Interviewer: The target is a RICIN domain-containing protein from Streptomyces fuscigenes: MSGSPQALGHILPAGTDSGAPATSAARRPGSPAQKQPAPRPGSRESTGKITGPGNVHMCLGAVGTGDQAPAGTAVELLHCSHSERLQWTMRADHTVRALGKCLDVVGAGLENNSKLQLSTCAGTDGERWAPTPDGSLQNPRSRRCLDDPAAATDIGTRVQIYDCNGLYTQHWSTPRIP

The starting antibody Fv, numbered sequentially along its heavy (H:) and light (L:) chains, is: VH: QVQLTESGPGLVAPSQSLSITCTVSGFSLTDYNVHWVRQPPGKGLEWLVVILSDGKKYYNSALKSRLSISKDNSKSQVFLKMNSLQTDDTAMYYCARLPPFDYWGQGTTLTVSS VL: DIELTQSPATLSVTPGDSVSLSCRASQSVYRGLHWYQQKSHESPRLLIKYATTLESGIPSRFSGSGSGTDFTLSINSVETEDFGMYFCQQNLGYPLTFGGGTKLEIK

Here is the predicted structure of the unmutated complex.
Amino acid sequence: MSGSPQALGHILPAGTDSGAPATSAARRPGSPAQKQPAPRPGSRESTGKITGPGNVHMCLGAVGTGDQAPAGTAVELLHCSHSERLQWTMRADHTVRALGKCLDVVGAGLENNSKLQLSTCAGTDGERWAPTPDGSLQNPRSRRCLDDPAAATDIGTRVQIYDCNGLYTQHWSTPRIP
Amino acid sequence: QVQLTESGPGLVAPSQSLSITCTVSGFSLTDYNVHWVRQPPGKGLEWLVVILSDGKKYYNSALKSRLSISKDNSKSQVFLKMNSLQTDDTAMYYCARLPPFDYWGQGTTLTVSS
Amino acid sequence: DIELTQSPATLSVTPGDSVSLSCRASQSVYRGLHWYQQKSHESPRLLIKYATTLESGIPSRFSGSGSGTDFTLSINSVETEDFGMYFCQQNLGYPLTFGGGTKLEIK
Repeated sequence: MSGSPQALGHILPAGTDSGAPATSAARRPGSPAQKQPAPRPGSRESTGKITGPGNVHMCLGAVGTGDQAPAGTAVELLHCSHSERLQWTMRADHTVRALGKCLDVVGAGLENNSKLQLSTCAGTDGERWAPTPDGSLQNPRSRRCLDDPAAATDIGTRVQIYDCNGLYTQHWSTPRIP
Repeated sequence: QVQLTESGPGLVAPSQSLSITCTVSGFSLTDYNVHWVRQPPGKGLEWLVVILSDGKKYYNSALKSRLSISKDNSKSQVFLKMNSLQTDDTAMYYCARLPPFDYWGQGTTLTVSS
Repeated sequence: DIELTQSPATLSVTPGDSVSLSCRASQSVYRGLHWYQQKSHESPRLLIKYATTLESGIPSRFSGSGSGTDFTLSINSVETEDFGMYFCQQNLGYPLTFGGGTKLEIK
């Protein structure tokens, strides 16, 4: 099943310019699983499901079973459940992690429709995702956003990067601490 | 407090240009998308244009030849310009953030009349 | 363009009635549909986002249902403060579009 881009024909490559690049400082977590100290302002970690686009019935997940996932594991929209494969940690270093691995673009891709996988966390900009208040997750290296290519509720949809456009297909609900 | 406030000329003659400003507070234009929506008297809502937080823009294709949008992030202002005004451009003009549009300005009325 | 058709155009009710307002899309918008209330001389107010999610601060008598092409806004036991216009809006594709509105008025 290929994830063809389903940007509707009304999404125009406008005469917009891309803003200046933003580079986040990388941070490596080395702490064991323990009760964390009170988070610093603007420096929070949270774990939970990533649902979307814009609904609580579809969860971003690492394909497969069990509590381990090799590097290269595909990331798809799956039925929400209590599985650890649906648990994502939003890290202060801007990585988004499941099963100890980082959400990343297959093959270091930069182009629209590049698919996502879990990768061994290496501290590169390809593993970083900047959340925005509208629910978008921007990948600074590609300057593209996490995207649901089918605008779909279809289980098994491979998620991708696509030009950031502010549309429903790029609106995700991510975990946060109240 | 999240707030959007529109300001504009009120009355404009046909064939002139509209310039209206949306001033925002309580959030940054580098974090939120801002849209313009209009409502002719007694009618429904018509989406016009968006400027995304990163500066990308998308236009209602029916009006694209007459619209432009820009912003000044440091002043927290978004600017709408519409050229070649006609009487059927008479409407309330709103700015709103995101969608779903969780905050709207109170609107500014434009009347296009000779 | 994705057209949103709201029906009925006008709904006349007595306070205490329960009502349903329809919005139909010309093509699937999945769950990318939102509902707004607009009272006379006021800006629109977000009620329901993503077809079914109640916005914070909105009374629980409001609810939304549907996905794809057929959507419903329900008001259980209408109160006098609920009279006004109701619009649906999609953000699946540009141009973003609104329905024509349903006027909820006192009978």

Designer: All structures and changes in binding described here are predictions, not measurements.

Interviewer: What does L:Y94T do in CDR-L3?

Designer: It is predicted to impair binding severely. The tyrosine rests against target H10, N165 and L167, with hydrogen bonds to H10 and the N165 backbone. Threonine yields no reliable pose, possibly because it is too short to span that surface.

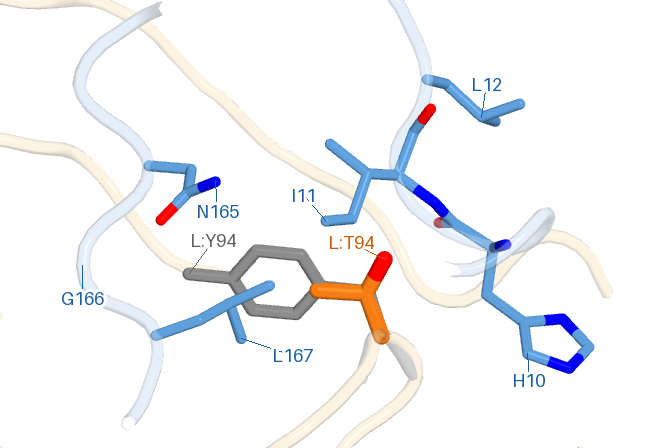
L:Y94T overlaid on the earlier pose near target H10, N165 and L167, with the old side chain gray, the new one orange and target residues blue. In every panel, a dashed line is a polar contact in that particular model; the text follows the consensus of the predictions, so the two can differ.

Interviewer: And L:L92I, in the same loop?

Designer: Predicted affinity is essentially unchanged. Leucine only grazes the target, whereas isoleucine settles against target Y168 as the pose shifts. That contact brings no clear gain, so the starting sequence remains the working design.

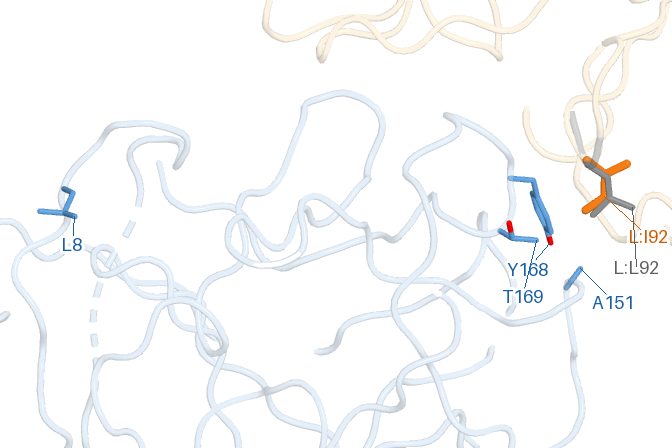
L:L92I near target A151 and Y168.

Interviewer: What if L:L92I comes with L:N91D and, in CDR-H2, H:S53Y?

Designer: The predicted effect is positive, and all three substitutions enter the working design. Serine has no stable contact, while tyrosine reaches target T132 and Q138. L:D91 keeps the asparagine's packing and backbone hydrogen bond with target Y168, and L:I92 again meets that ring. The new heavy-chain contact could contribute, but this round cannot apportion credit.

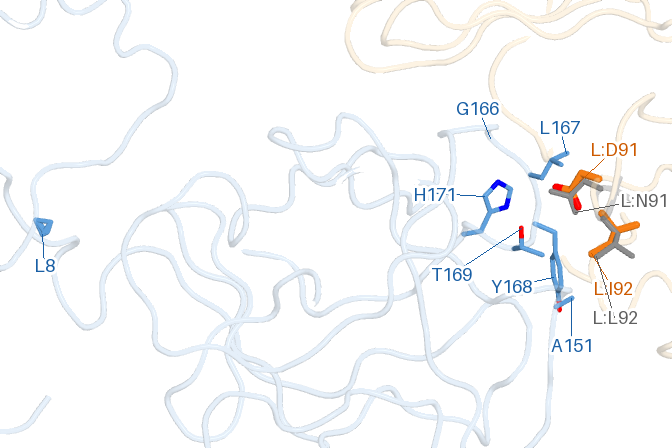
L:N91D and L:L92I near target L167, Y168 and T169.

Interviewer: From there, how does L:I92T fare?

Designer: Predicted affinity is much lower. Both residues lie against target Y168, so the contacts do not explain the drop. A smaller, more polar side chain may be a poorer partner for the aromatic ring.

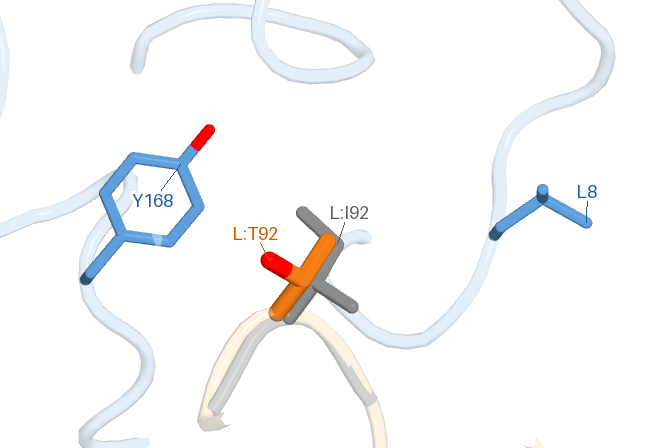
L:I92T near target L8 and Y168, with the earlier binder overlaid on the new pose.

Interviewer: The next round combines H:L52F and H:D54E in CDR-H2 with L:Y30K in CDR-L1.

Designer: The calculation strongly disfavors the set and gives no dependable pose. In the working design, H:L52 sits against target C164 and N165, H:D54 hydrogen-bonds to target Q138, and L:Y30 touches target A151 and Y168 while hydrogen-bonding to the A150 backbone. Added bulk, a longer acid or the missing ring could each be responsible.

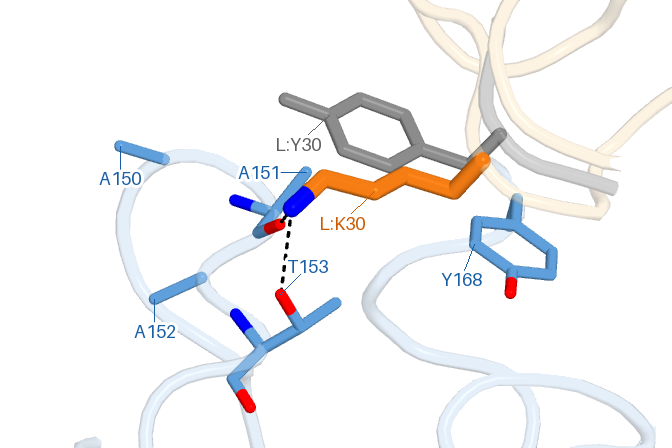
L:Y30K near target A150, A151 and Y168.

Interviewer: Back in CDR-L3, what about L:I92Y?

Designer: It is predicted to impair binding. Tyrosine adds target A151 to the existing Y168 contact, but L:Y30 and L:R31 both lose their packing against Y168. The large ring may crowd its neighbors. Together with the threonine result, this suggests a preference for a medium-sized aliphatic residue.

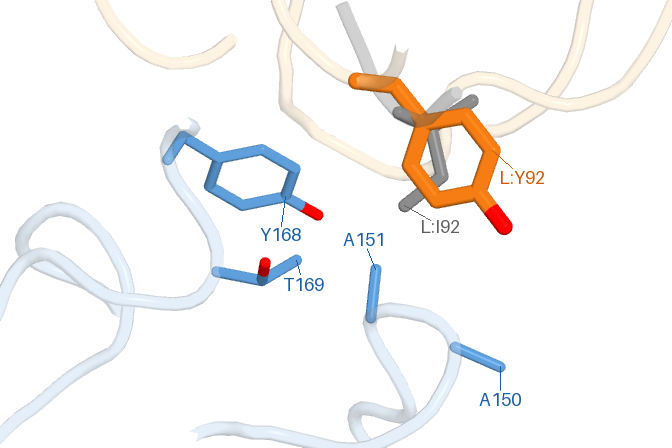
L:I92Y near target A151 and Y168.

Interviewer: What happens with H:Y58N in CDR-H2?

Designer: The predicted effect is negative. Tyrosine lies against target N165 and hydrogen-bonds to the C164 backbone, while asparagine merely brushes N165. The pose moves, and L:R31 loses a hydrogen bond to the target G54 backbone. Asparagine can form hydrogen bonds too, but probably lacks the reach.

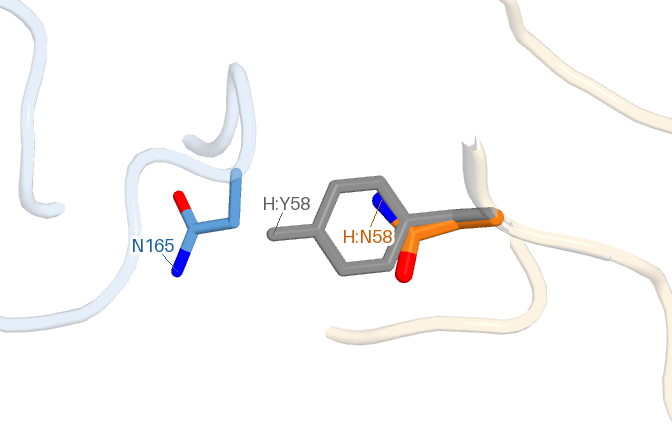
H:Y58N near target N165, with the earlier binder overlaid on the new pose.

Interviewer: How about H:Y53Q, L:D91L and L:Y94T together?

Designer: Predicted affinity is far lower, and no trustworthy pose emerges. The set removes the ring facing target T132 and Q138, the ring facing N165 and L167, and the acid beside Y168. L:Y94T is already damaging alone in the starting design, so this says little about the other two.

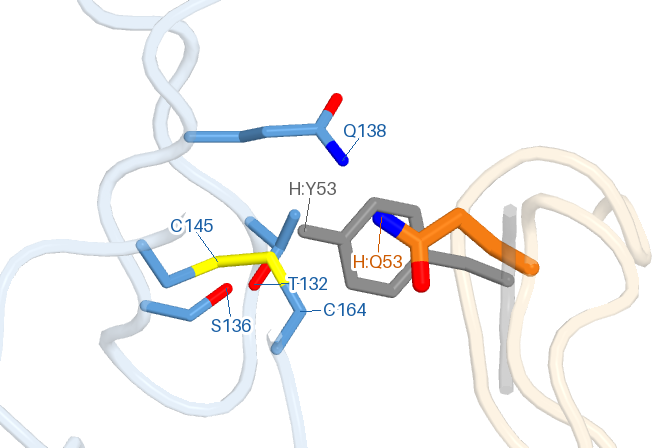
H:Y53Q overlaid on the earlier pose near target T132 and Q138.

Interviewer: In CDR-L2, what does L:Y50Q do?

Designer: The calculation disfavors it. Tyrosine packs against target Y168 and H171 and hydrogen-bonds to the histidine. With glutamine the pose shifts, leaving only glancing contact with target P53 and G54. A flexible amide seems a poor replacement for a flat ring beside two aromatic residues.

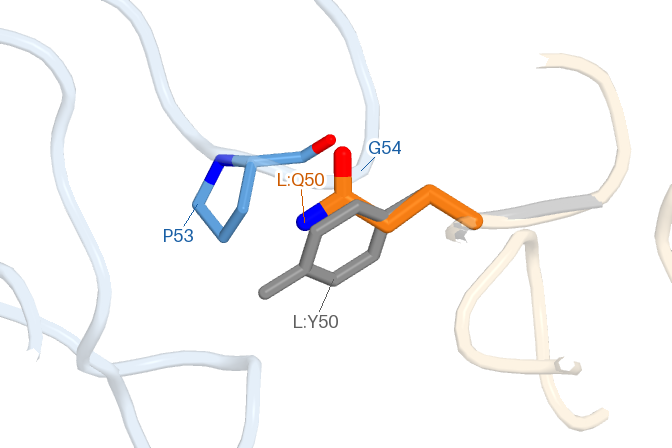
L:Y50Q near target P53 and G54, with the earlier binder overlaid on the new pose.

Interviewer: And L:Y30G in CDR-L1?

Designer: Predicted affinity is lower. Glycine gives up the hydrogen bond to the target A150 backbone and the packing against A151, and scarcely reaches Y168. L:I92 picks up target A151, but H:Y58 loses its bond to the target C164 backbone. The neighbor apparently cannot make up for the ring.

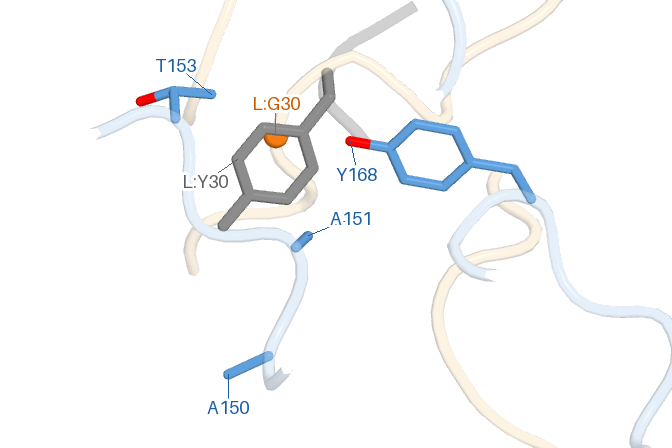
L:Y30G near target A150, A151 and Y168.

Interviewer: What does H:L52F do on its own?

Designer: It is predicted to impair binding. Leucine covers target C164 and N165, whereas phenylalanine covers N165 and G166. H:K56 gains a hydrogen bond to the target C164 backbone and L:Y50 meets target N55, but H:Y58 and L:R31 lose their bonds to the target backbone. The extra bulk seems to rearrange the interface at a net cost.

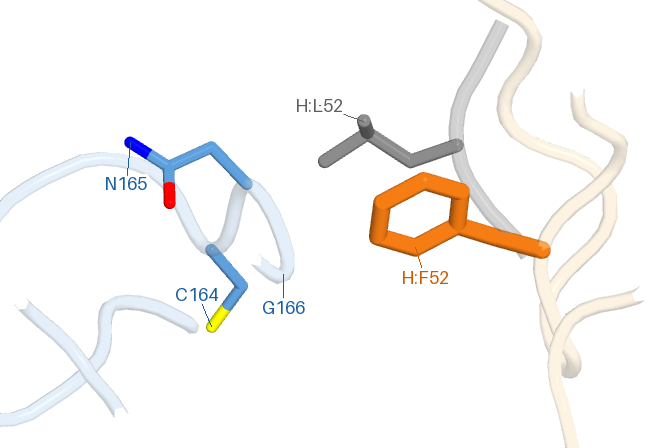
H:L52F near target C164, N165 and G166.

Interviewer: Next door, what about H:Y53F?

Designer: This is predicted to improve binding and joins the working design. Phenylalanine keeps the contacts with target T132 and Q138 and adds C164. The tyrosine hydroxyl makes no evident hydrogen bond to the target, so removing it may let the ring nestle closer without burying an unpaired polar group.

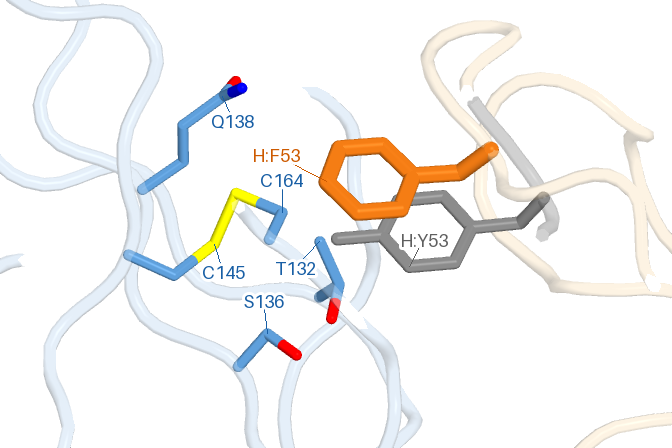
H:Y53F near target T132, Q138 and C164.

Interviewer: How does H:D102V fare in CDR-H3?

Designer: The predicted effect is strongly negative. Neither residue touches the target consistently, although L:R31 loses its packing against target Y168. Direct contacts offer no explanation, but the aspartate may help maintain the loop's shape.

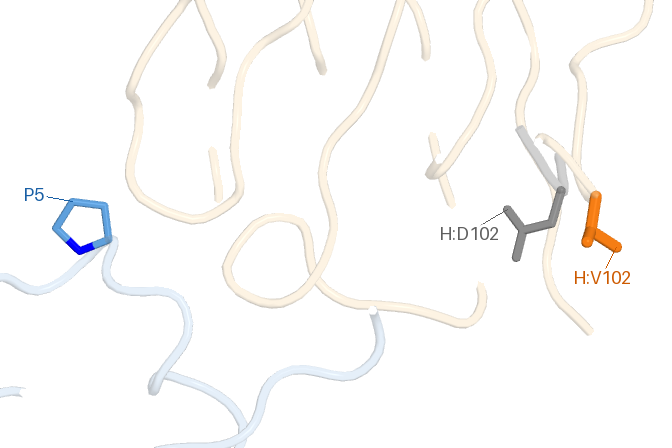
H:D102V, shown with target P5.

Interviewer: And H:F53L, back in CDR-H2?

Designer: Predicted affinity is much lower. Leucine holds none of the ring's contacts with target T132, Q138 and C164, and the pose shifts. H:N33 loses a hydrogen bond to target D134, and H:L52 and H:Y58 let go of target C164, despite light-chain gains at target A150 and A151. Hydrophobicity alone seems insufficient without the ring's breadth.

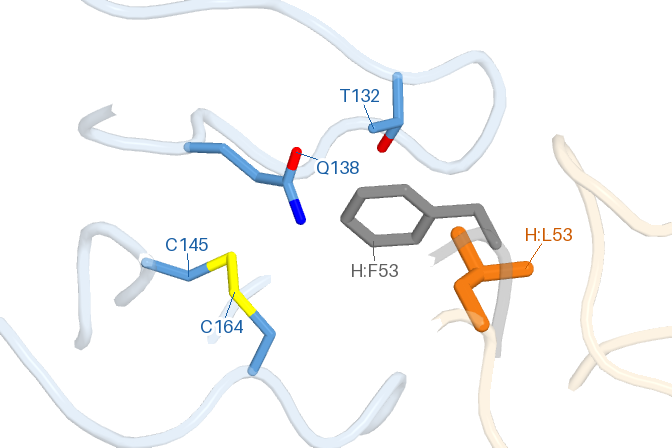
H:F53L near target T132, Q138 and C164.

Interviewer: What about H:Y58H with L:G32Q in CDR-L1 and L:T53D in CDR-L2?

Designer: The combination is heavily disfavored by the calculation, with no convincing pose. Beforehand, H:Y58 engages target C164 and N165, L:G32 skims target Y168, and L:T53 has no lasting contact. Histidine may fall short or glutamine may crowd the interface, but no single substitution can be blamed.

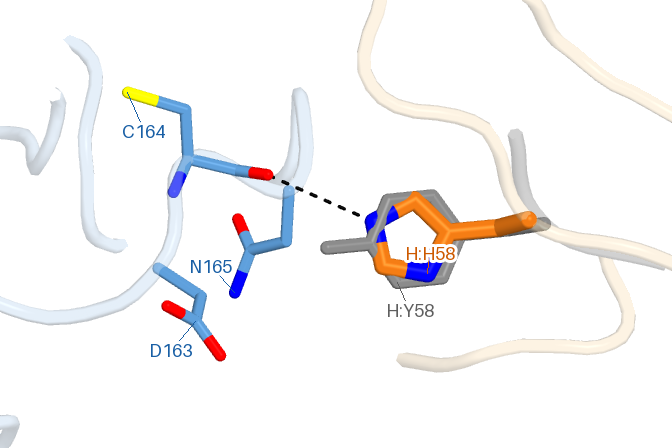
H:Y58H near target D163, C164 and N165.

Interviewer: What does H:P99T do in CDR-H3?

Designer: The predicted effect is positive, and the working design takes it on. Proline and threonine both only brush target G166 and H171, so contacts do not account for the gain. Releasing proline's backbone constraint might help the loop settle.

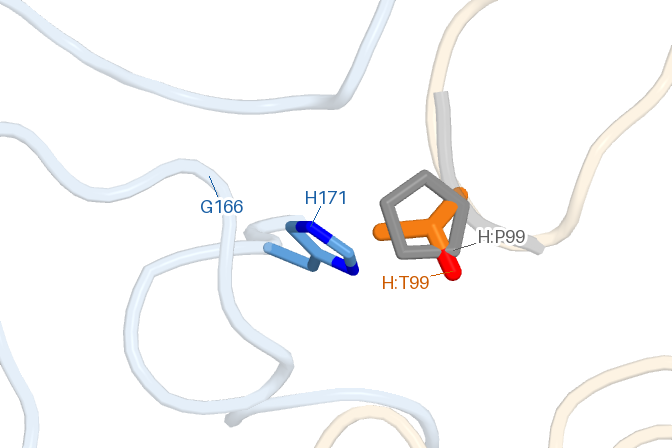
H:P99T near target G166 and H171.

Interviewer: Which design comes out best overall?

Designer: The one carrying H:S53F, H:P99T, L:N91D and L:L92I. It has a confidently modelled interface and much higher predicted affinity than the start: VH: QVQLTESGPGLVAPSQSLSITCTVSGFSLTDYNVHWVRQPPGKGLEWLVVILFDGKKYYNSALKSRLSISKDNSKSQVFLKMNSLQTDDTAMYYCARLTPFDYWGQGTTLTVSS VL: DIELTQSPATLSVTPGDSVSLSCRASQSVYRGLHWYQQKSHESPRLLIKYATTLESGIPSRFSGSGSGTDFTLSINSVETEDFGMYFCQQDIGYPLTFGGGTKLEIK

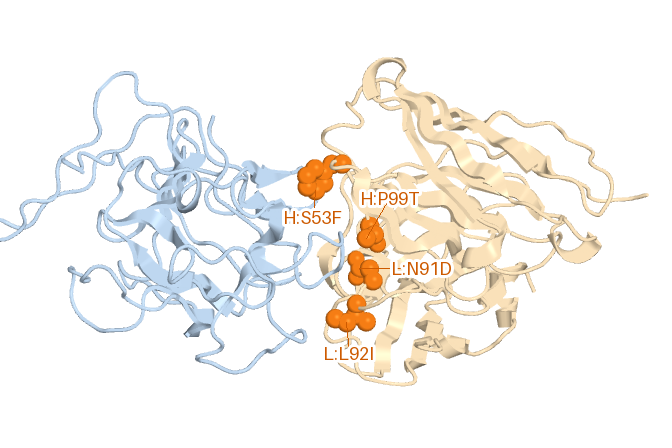
The final complex, with the target pale blue, the binder pale orange and side chains that differ from the start as orange spheres.

Interviewer: So what does this target want from a binder?

Designer: The predictions favor surrounding target Y168 with tyrosines at L:30 and L:50 and a medium aliphatic residue at L:92. L:R31 and L:D91 also touch it, though neither is varied alone. Along target C164 to L167, they favor tyrosines at H:58 and L:94, which both pack and hydrogen-bond to the backbone, and leucine at H:52. The patch of target T132, Q138 and C164 suits a ring at H:53, preferably phenylalanine. In CDR-H3, threonine at H:99 and aspartate at H:102 are preferred despite little direct contact.

The changes to avoid, according to the predictions, are shrinking those interface rings, putting rings at H:52 or L:92, placing threonine at L:92, and assuming that a residue away from the target is free to change.